# Reading a Minibinder Interface, Mutation by Mutation

The target is a bacterial 2'-deoxynucleoside 5'-phosphate N-hydrolase 1.

Target sequence: MKIYISHSNSFDYKNELYLPIRNSALNTQHSVFLPHETDTFINTKDIIKNSDLVIAEVSYPATGVGIELGWADSFGIPILCFYREGTKISGSLNVVTKVIVPYQNSEDLFTKIQSQLFTLNFL

The binder is an 85-residue minibinder with three helices.

Starting sequence: NFFSPRMVLKMIRLALEQAKEKLAELEEEGDEEAAAIVREAVRQFERVLREADGKMSAAELEREYQRIEKRLSRKLKALRARRAQ

Predicted structure:
């Protein structure tokens, strides 16, 4: 699958999200797009439109994530949301997805991502 | 591998739980063809968990997971393709 990763810049996403993705089975099983892997501006709307799935880290409110999830929803692209347990997330996320999953740490996040991807076999 | 064998086992246990839940749904619906496919995956995940009693590396466990998942995915896709004709 082509998977777009939507996230806030308000946390250490390179070490907490990007590094684990690139060292995991997600990197070998899927074409994962990491929008801030380089310093180059990227038209994320076109990338999302051509994606099979959007995975969003939603612990920290961000205008850019809201826009990207709005695009994904309007394009009919499935959205999976993950948030750090104990953070206050936007209630409007329920409008764009039914899959909103808490996680405790990086290993738990990746276990839960793989668990949600596994369930896609049953659709 | 970036993750410990313990974390790969947790991933396999979650996949097994989800496969068992889906199997129960398919059996209740009377979809025996799909149930047989999912039941095979359940048996394979259970086998891996039994055999992993301190004997398998994270890399070995991950290969077993991918093999079982790929077989399950392929058989379910083939079933859907036949039913769409």
């Amino acid at each position: 699958m082509k998977i777009y990763i939507s996230h806030s810049n308000s946390f250490d996403y390179k070490n907490e999200l990007y590094l684990p993705i690139r060292n995991s089975a997600l990197n070998t099983q899927h074409s994962v797009f990491l929008p801030h892997e380089t310093d180059t501006f990227i038209n994320t709307k076109d990338i999302i439109k051509n994606s099979d799935l959007v995975i969003a880290e939603v612990s920290y409110p961000a205008t850019g994530v809201g826009i990207e999830l709005g695009w994904a929803d309007s394009f009919g692209i499935p959205i999976l949301c993950f948030y750090r347990e104990g953070t206050k997330i936007s209630g409007s996320l329920n409008v764009v997805t039914k899959v909103i999953v808490p996680y405790q740490n990086s290993e738990d996040l990746f276990t839960k991502i793989q668990s949600q991807l596994f369930t896609l076999n049953f659709l | 591998n970036f993750f410990s064998p313990r974390m790969v086992l947790k991933m396999i246990r979650l996949a097994l739980e989800q496969a068992k839940e889906k199997l129960a749904e398919l059996e209740e619906e009377g979809d025996e063809e799909a149930a047989a496919i999912v039941r095979e995956a359940v048996r394979q995940f259970e086998r891996v968990l039994r055999e992993a009693d301190g004997k398998m590396s994270a890399a070995e466990l991950e290969r077993e997971y991918q093999r079982i998942e790929k077989r399950l995915s392929r058989k379910l896709k083939a079933l859907r393709a036949r039913r769409a004709q």

The site on the target is mostly helical and has two parts: a stretch from L19 to H30, and the C-terminal helix from S106 to F122, which mixes polar side chains with the aromatic rings of F110, F118 and F122. Every structure and outcome here is computed, and none has been tested in the laboratory.

Each trial mutates the working design, meaning the best design so far, and is compared with it.

## Trial 1

What happens with K22->Q, in the binder's first helix?

Prediction: Computed binding goes down sharply. K22 rests against the target's F122, whereas the glutamine variant takes a different pose, with Q22 only grazing target P61. Lysine's long hydrocarbon stem may suit the aromatic ring better than a shorter amide side chain does. The starting sequence remains the working design.

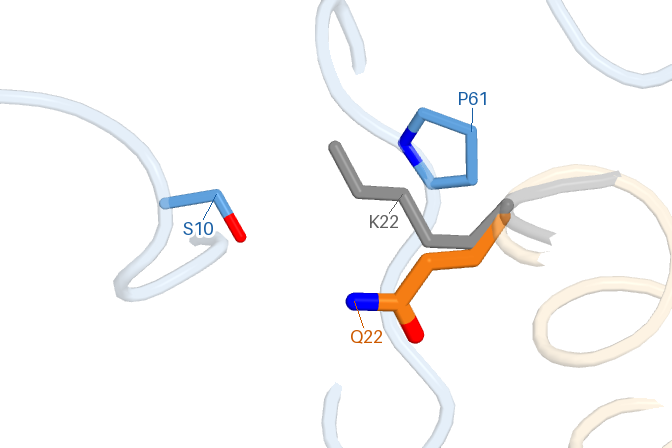
K22->Q with the old binder laid onto the new pose, showing the old side chain in gray, the new one in orange, and target S10 and P61 in blue. Only one of the repeated predictions is pictured each time, with dashes for its possible hydrogen bonds; only those that persist from model to model count as bonds in the text.

## Trial 2

How does the binder respond to L14->G, also in helix 1?

Prediction: Computed binding stays about level. L14 only brushes the target's T111 and S115, and glycine makes no lasting contact, so there seems to be little to lose here. The mutation is not kept.

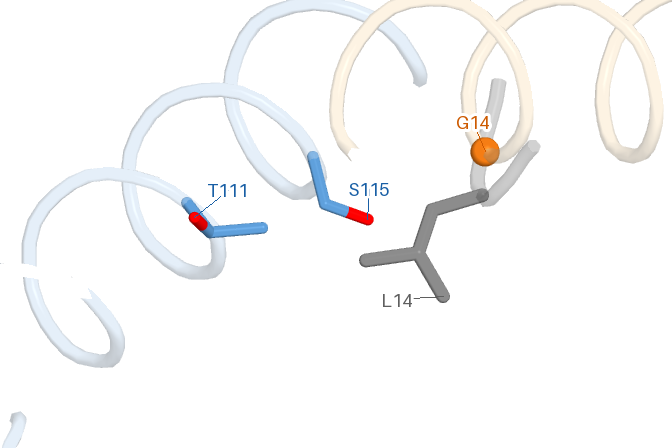
L14->G beside target T111 and S115.

## Trial 3

What about the same substitution in helix 3, L72->G?

Prediction: This time computed binding goes down a long way. L72 lies against target F118 and F122, while glycine hardly reaches F122. The binder's A41 comes into contact with that ring, but its K22 shifts to target L123 and its E69 loses a hydrogen bond to target N121. Leucine probably fills a hydrophobic space that its neighbors cannot, and it stays.

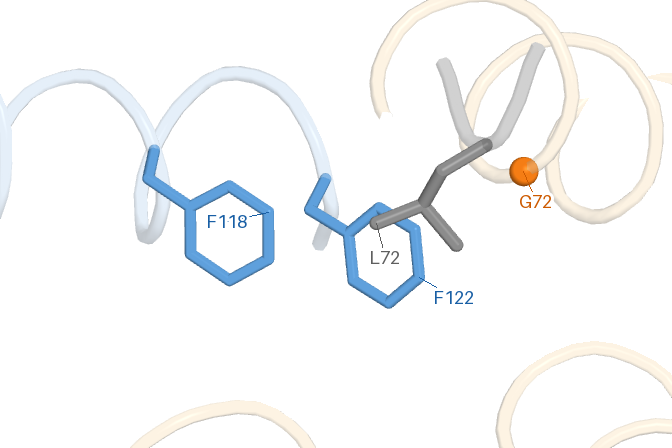
L72->G with target F118 and F122.

## Trial 4

Where do M11->V and L14->K, both in helix 1, take the design?

Prediction: Computed binding goes up. M11 contacts the target's Q114, and V11 sits against both Q114 and T111. K14, like the leucine before it, only skims target S115. Elsewhere, binder Y65 gains contact with target F118, and binder Q18 gives up a hydrogen bond to S115. A snugger fit of the compact valine is a plausible reason, though neither mutation is tested alone. Both enter the working design.

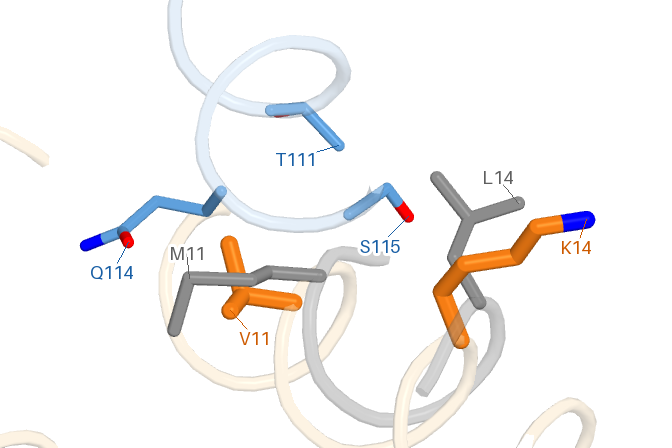
M11->V and L14->K near target T111, Q114 and S115.

## Trial 5

Suppose helix 1 now takes K14->T and A19->V: what follows?

Prediction: Computed binding goes down steeply, and the binder can no longer be placed reliably on the target. Beforehand, K14 is at the fringe, while A19 lies directly against target F118. Valine may be too bulky there, and both new residues are beta-branched, which helices tend to disfavor. The two effects cannot be separated, and the pair is dropped.

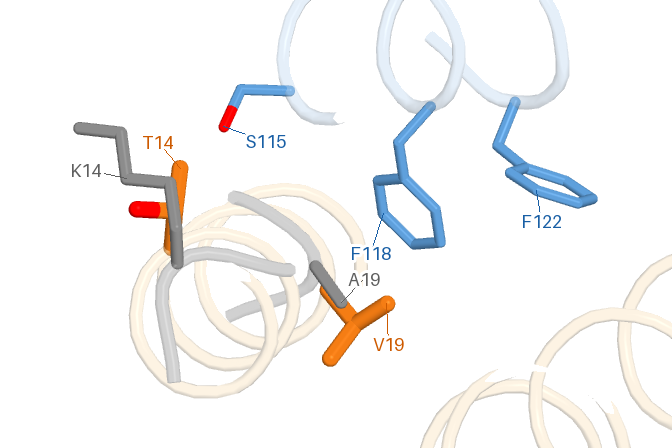
A19->V and K14->T with target S115, F118 and F122.

## Trial 6

What does Q66->V do in helix 3?

Prediction: It sends computed binding up. Q66 hydrogen-bonds to target T28 and leans on Q29, and valine keeps only the Q29 contact. Meanwhile, binder E62 gains a hydrogen bond to the backbone of target A25, although binder Q18 leaves target T119. The smaller side chain may let helix 3 settle more comfortably against this stretch. V66 is carried forward.

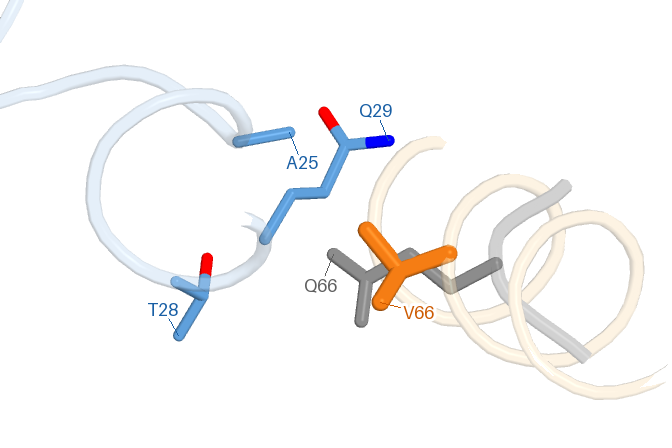
Q66->V alongside target A25, T28 and Q29.

## Trial 7

How do F2->K, in the N-terminal loop, and K22->V, in helix 1, fare together?

Prediction: Computed binding goes down. F2 covers the target's L19, P20 and N23, whereas lysine merely grazes N23. V22 still meets target F122, as K22 does. The lost aromatic cover looks the likelier cause, but the pairing leaves that unproven. Neither mutation is kept.

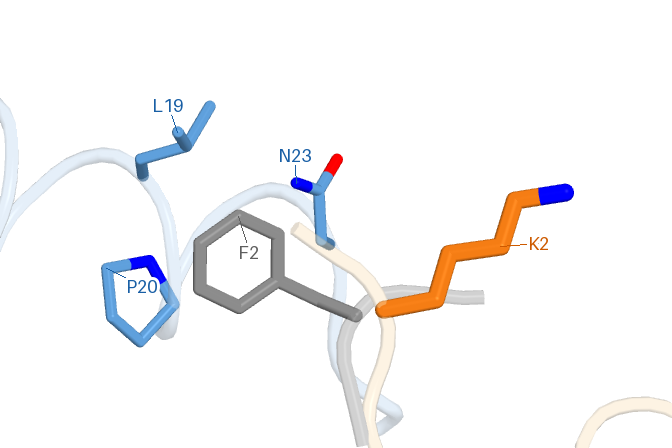
F2->K next to target L19, P20 and N23.

## Trial 8

What comes of E62->Y in helix 3?

Prediction: With tyrosine here, computed binding goes down. The ring still touches target A25 but lacks glutamate's hydrogen bond to that residue's backbone. The binder's F3 and K10 also lose contact with target E107 and T111, respectively. Extra bulk seems a poor exchange for the polar link, and E62 stays.

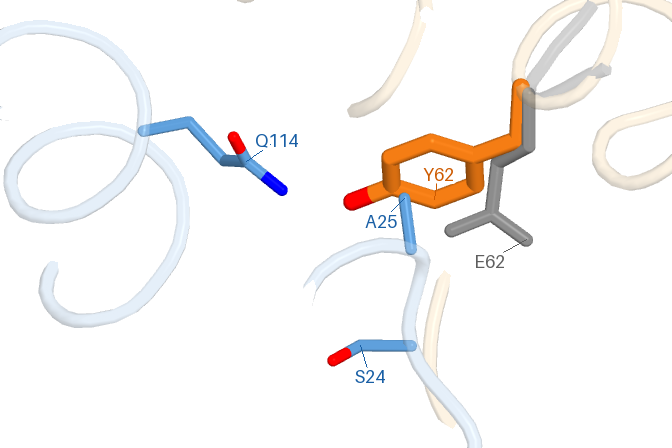
E62->Y with target S24, A25 and Q114.

## Trial 9

What does L72->G do in helix 3 now that V11, K14 and V66 are in place?

Prediction: Computed binding goes down again, though less steeply than in trial 3. Glycine once more gives up leucine's packing against target F118 and F122, and the binder's S73 and L76 lose their contacts with target N121. The leucine appears to help seat its neighbors as well, and it is retained.

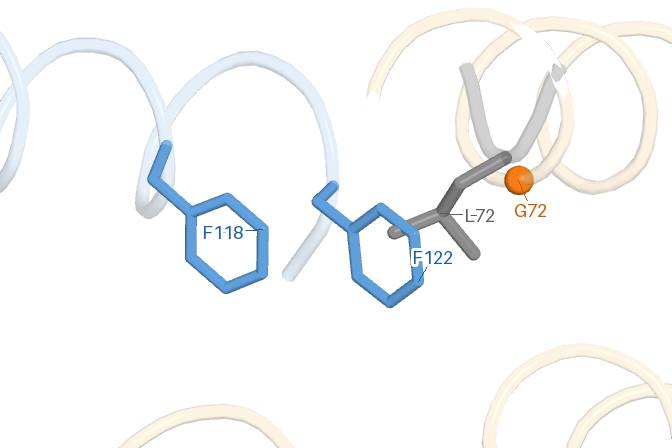
L72->G facing target F118 and F122.

## Trial 10

What if V38->A in helix 2 accompanies E62->Q in helix 3?

Prediction: The pair brings computed binding down. Alanine loses valine's faint contact with target F122. Q62 hydrogen-bonds to the target backbone at N23 instead of A25, and binder F3 parts from target E107. Both replacements of E62 thus lose the A25 bond, which suggests that it matters, although A38 may contribute here. The working design is unchanged.

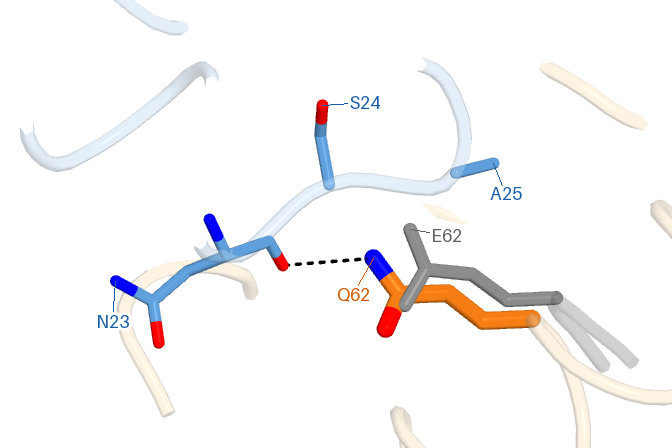
E62->Q near target N23, S24 and A25.

## Trial 11

What is the effect of Y65->F, which removes a hydroxyl from helix 3?

Prediction: Computed binding holds roughly steady. Either ring lies against target F118, and binder Q18 regains contact with target T119 without evident benefit. The hydroxyl appears dispensable in this setting, and the working design keeps Y65.

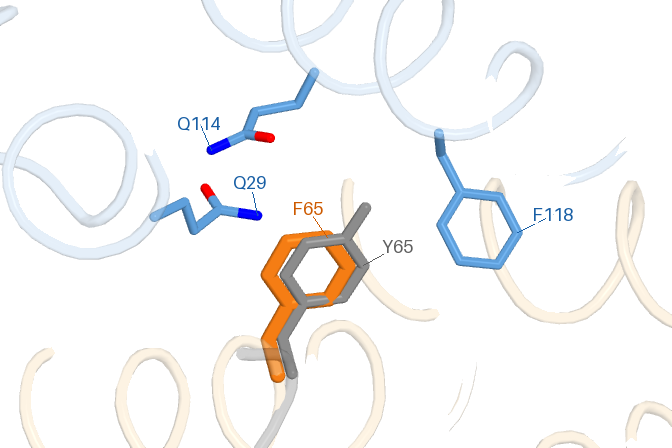
Y65->F among target Q29, Q114 and F118.

## Trial 12

How does helix 3 take to E69->Y together with R80->T?

Prediction: Computed binding goes up. E69 touches target F118 and hydrogen-bonds to N121. Y69 nestles against the target's H30, F118 and N121, with hydrogen bonds to H30 and the L117 backbone. T80 makes no lasting contact, giving up arginine's bonds to the backbone of target N121 and L123. Farther away, binder F2 gains a backbone-to-backbone hydrogen bond with target N23.

Tyrosine offers a broad ring with a polar tip, and here it bridges both parts of the site. That is a plausible source of the gain, but it is not tested apart from T80. Both mutations are carried forward.

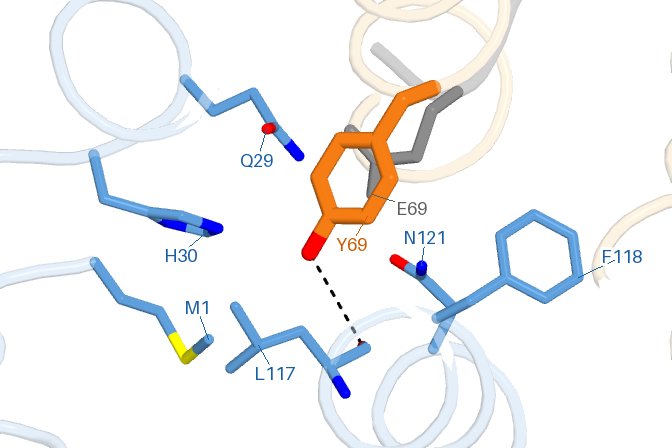
E69->Y with target M1, Q29, H30, L117, F118 and N121.

## Trial 13

What happens when helix 3 receives both S73->N and L76->N?

Prediction: Computed binding goes down heavily. S73 hydrogen-bonds to target N121, which N73 scarcely touches. N76 bonds to the N121 backbone but loses leucine's packing against target N121 and F122. Binder Y69 also loses its bond to target L117. One new hydrogen bond apparently cannot repay these losses, and both mutations are discarded.

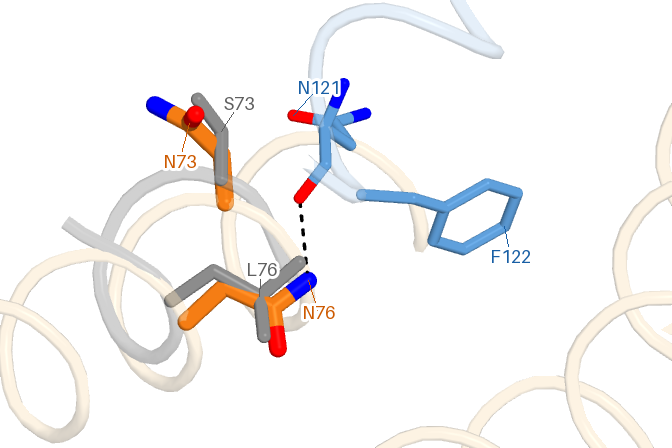
L76->N and S73->N beside target N121 and F122.

## Trial 14

And F3->K in the N-terminal loop, combined with L72->F in helix 3?

Prediction: Computed binding goes far down, and no dependable pose emerges. In the working design, F3 sits among target P20, S24, E107 and F110, and L72 meets target F118 and F122. A charge may be unwelcome in the first spot, or a larger ring may crowd the second, but there are no new contacts to tell which. Neither mutation is adopted.

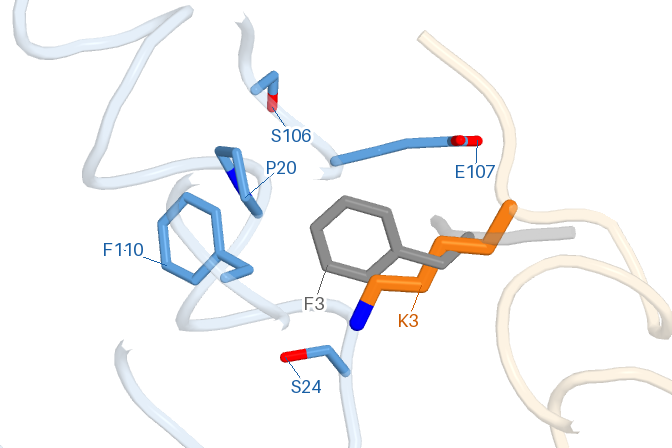
F3->K, with the variant laid onto the earlier design's pose, near target P20, S24, S106, E107 and F110.

## Trial 15

What results from A19->G in helix 1 plus Y65->F in helix 3?

Prediction: Computed binding goes down by a wide margin. A19 presses on target F118, while glycine only brushes F118 and F122. F65 meets target Q29 and Q114 more closely than Y65 does, but the binder's F2 and Y69 lose their bonds to the target backbone. Y65->F alone is neutral in trial 11, albeit in an earlier design, so suspicion falls on glycine's missing methyl group and greater flexibility. The pair is set aside.

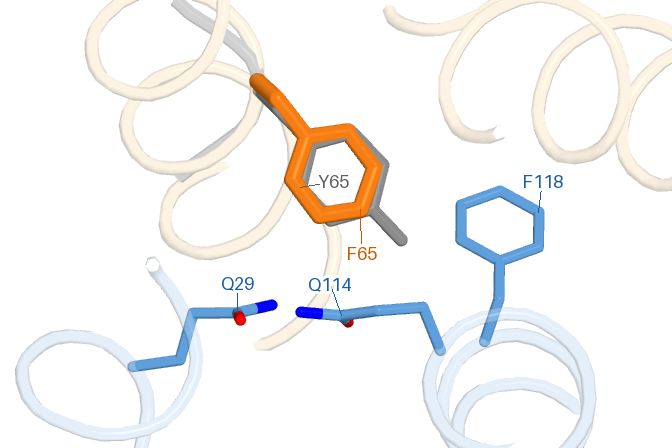
Y65->F with target Q29, Q114 and F118.

## Trial 16

Where do V11->T in helix 1 and Y69->L in helix 3 lead?

Prediction: They take computed binding down sharply. T11 keeps valine's contact with target Q114 but not with T111. L69 retains only target F118, losing tyrosine's contacts with H30, L117 and N121. Leucine has neither the reach nor the hydroxyl to bridge the site, although the more polar threonine may share the blame. V11 and Y69 stay.

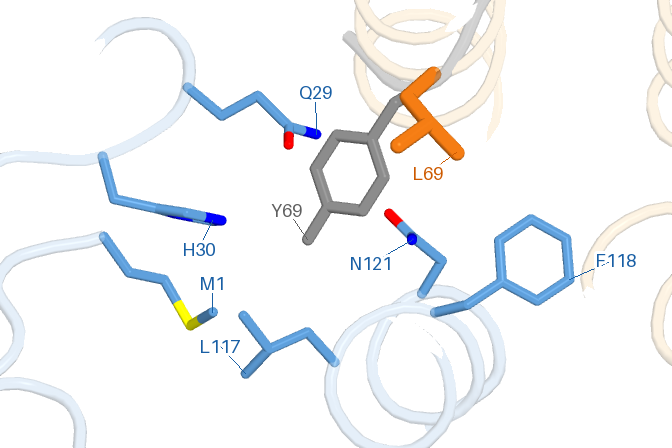
Y69->L with target M1, Q29, H30, L117, F118 and N121.

## Trial 17

What should we expect from S4->R in the N-terminal loop?

Prediction: Computed binding goes down. Serine hardly touches target E107, and arginine forms a salt bridge with it. However, binder F2 and Y69 lose their hydrogen bonds to the backbone of target N23 and L117, respectively. A salt bridge that competes with water may be worth less than those two bonds. S4 is kept.

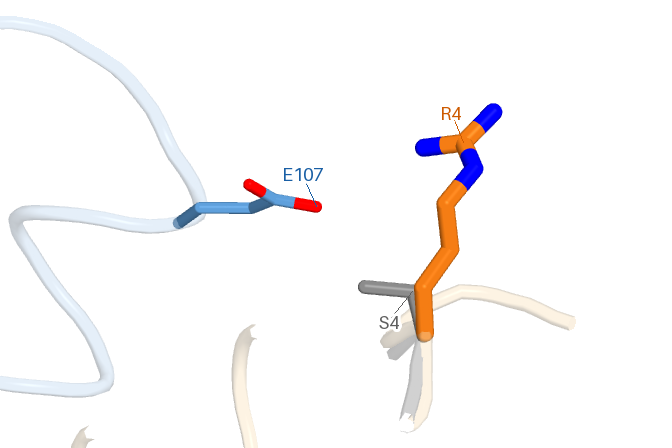
S4->R next to target E107.

## Trial 18

How does A15->Q play out in helix 1?

Prediction: Computed binding goes down greatly. Like alanine, glutamine contacts target F118, and it adds a hydrogen bond to the backbone of target Q114. Binder Y65 gains bonds to target Q29 and Q114. Yet binder F2 loses its backbone bond to target N23, and binder F3 and Q18 leave target P20 and T119. The longer side chain probably pushes the binder out of its seat, and it is not kept.

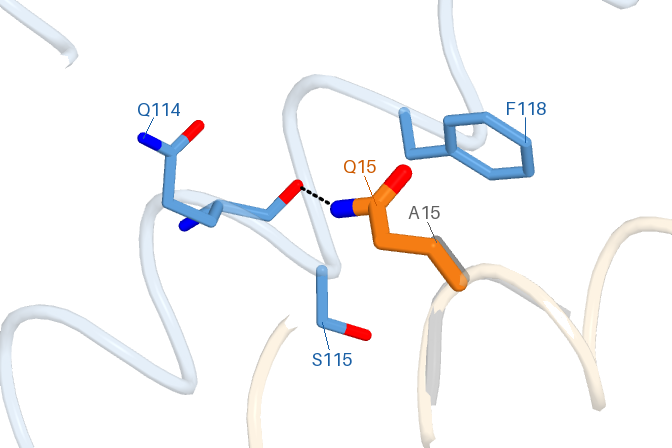
A15->Q beside target Q114, S115 and F118.

## Trial 19

What does A15->E do at the same position?

Prediction: Here too, computed binding goes down steeply. Glutamate keeps alanine's contact with target F118, and binder Y65 gains the same bonds as in trial 18. The binder's F2 and Y69 lose their bonds to the target backbone, and its Q18 leaves target T119. Neutral and charged replacements both fare badly, which points to size as the shared problem. A15 stays.

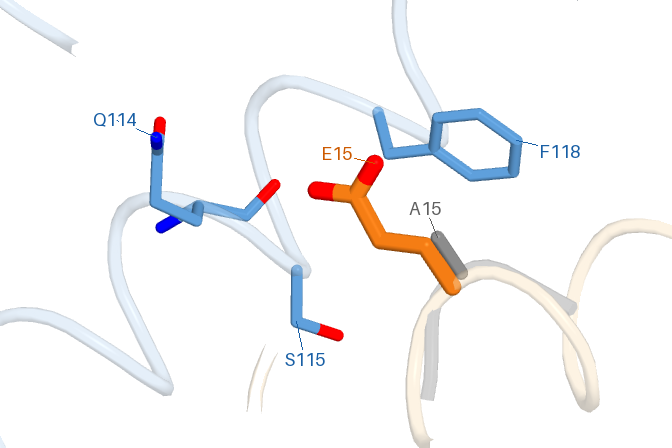
A15->E beside target Q114, S115 and F118.

## The final design and what the target wants

The best design overall comes from trial 12 and carries M11->V, L14->K, Q66->V, E69->Y and R80->T. Its computed binding is far above that of the starting design, and its interface is predicted with confidence.

Final sequence: NFFSPRMVLKVIRKALEQAKEKLAELEEEGDEEAAAIVREAVRQFERVLREADGKMSAAELEREYVRIYKRLSRKLKALTARRAQ

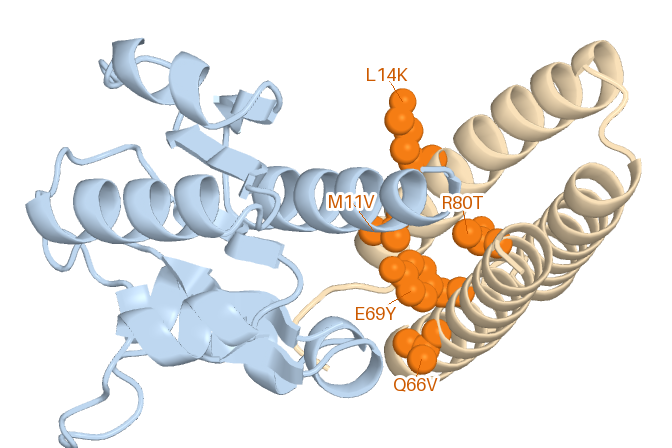
The whole final complex, with the target in pale blue, the binder in pale orange, and side chains that differ from the start as orange spheres.

The predictions favor a binder that closely surrounds the target's F118 and F122. On the binder, that means small alanines at 15 and 19, leucine at 72 and probably at 76, and a side chain at 22 with hydrocarbon surface to offer. Binder Q18 and F45 also line this patch, though neither is varied.

Around that core, the predictions favor a binder tyrosine at 69 to link target H30 with the C-terminal helix, compact valines at 11 and 66, glutamate at 62 for the backbone of target A25, and serine at 73 for target N121. Phenylalanines at binder positions 2 and 3 cover the surface around target P20 and F110. Several of these preferences rest on paired mutations and are correspondingly less certain. Binder position 14 and the hydroxyl of Y65 seem to matter little.

The predictions argue against adding bulk at binder position 15, removing the side chain at 72, and probably making 19 either larger or smaller. They also discourage trading hydrophobic packing for polar groups. A new hydrogen bond or salt bridge does not by itself raise computed binding, so each one has to be weighed against what the rest of the interface gives up.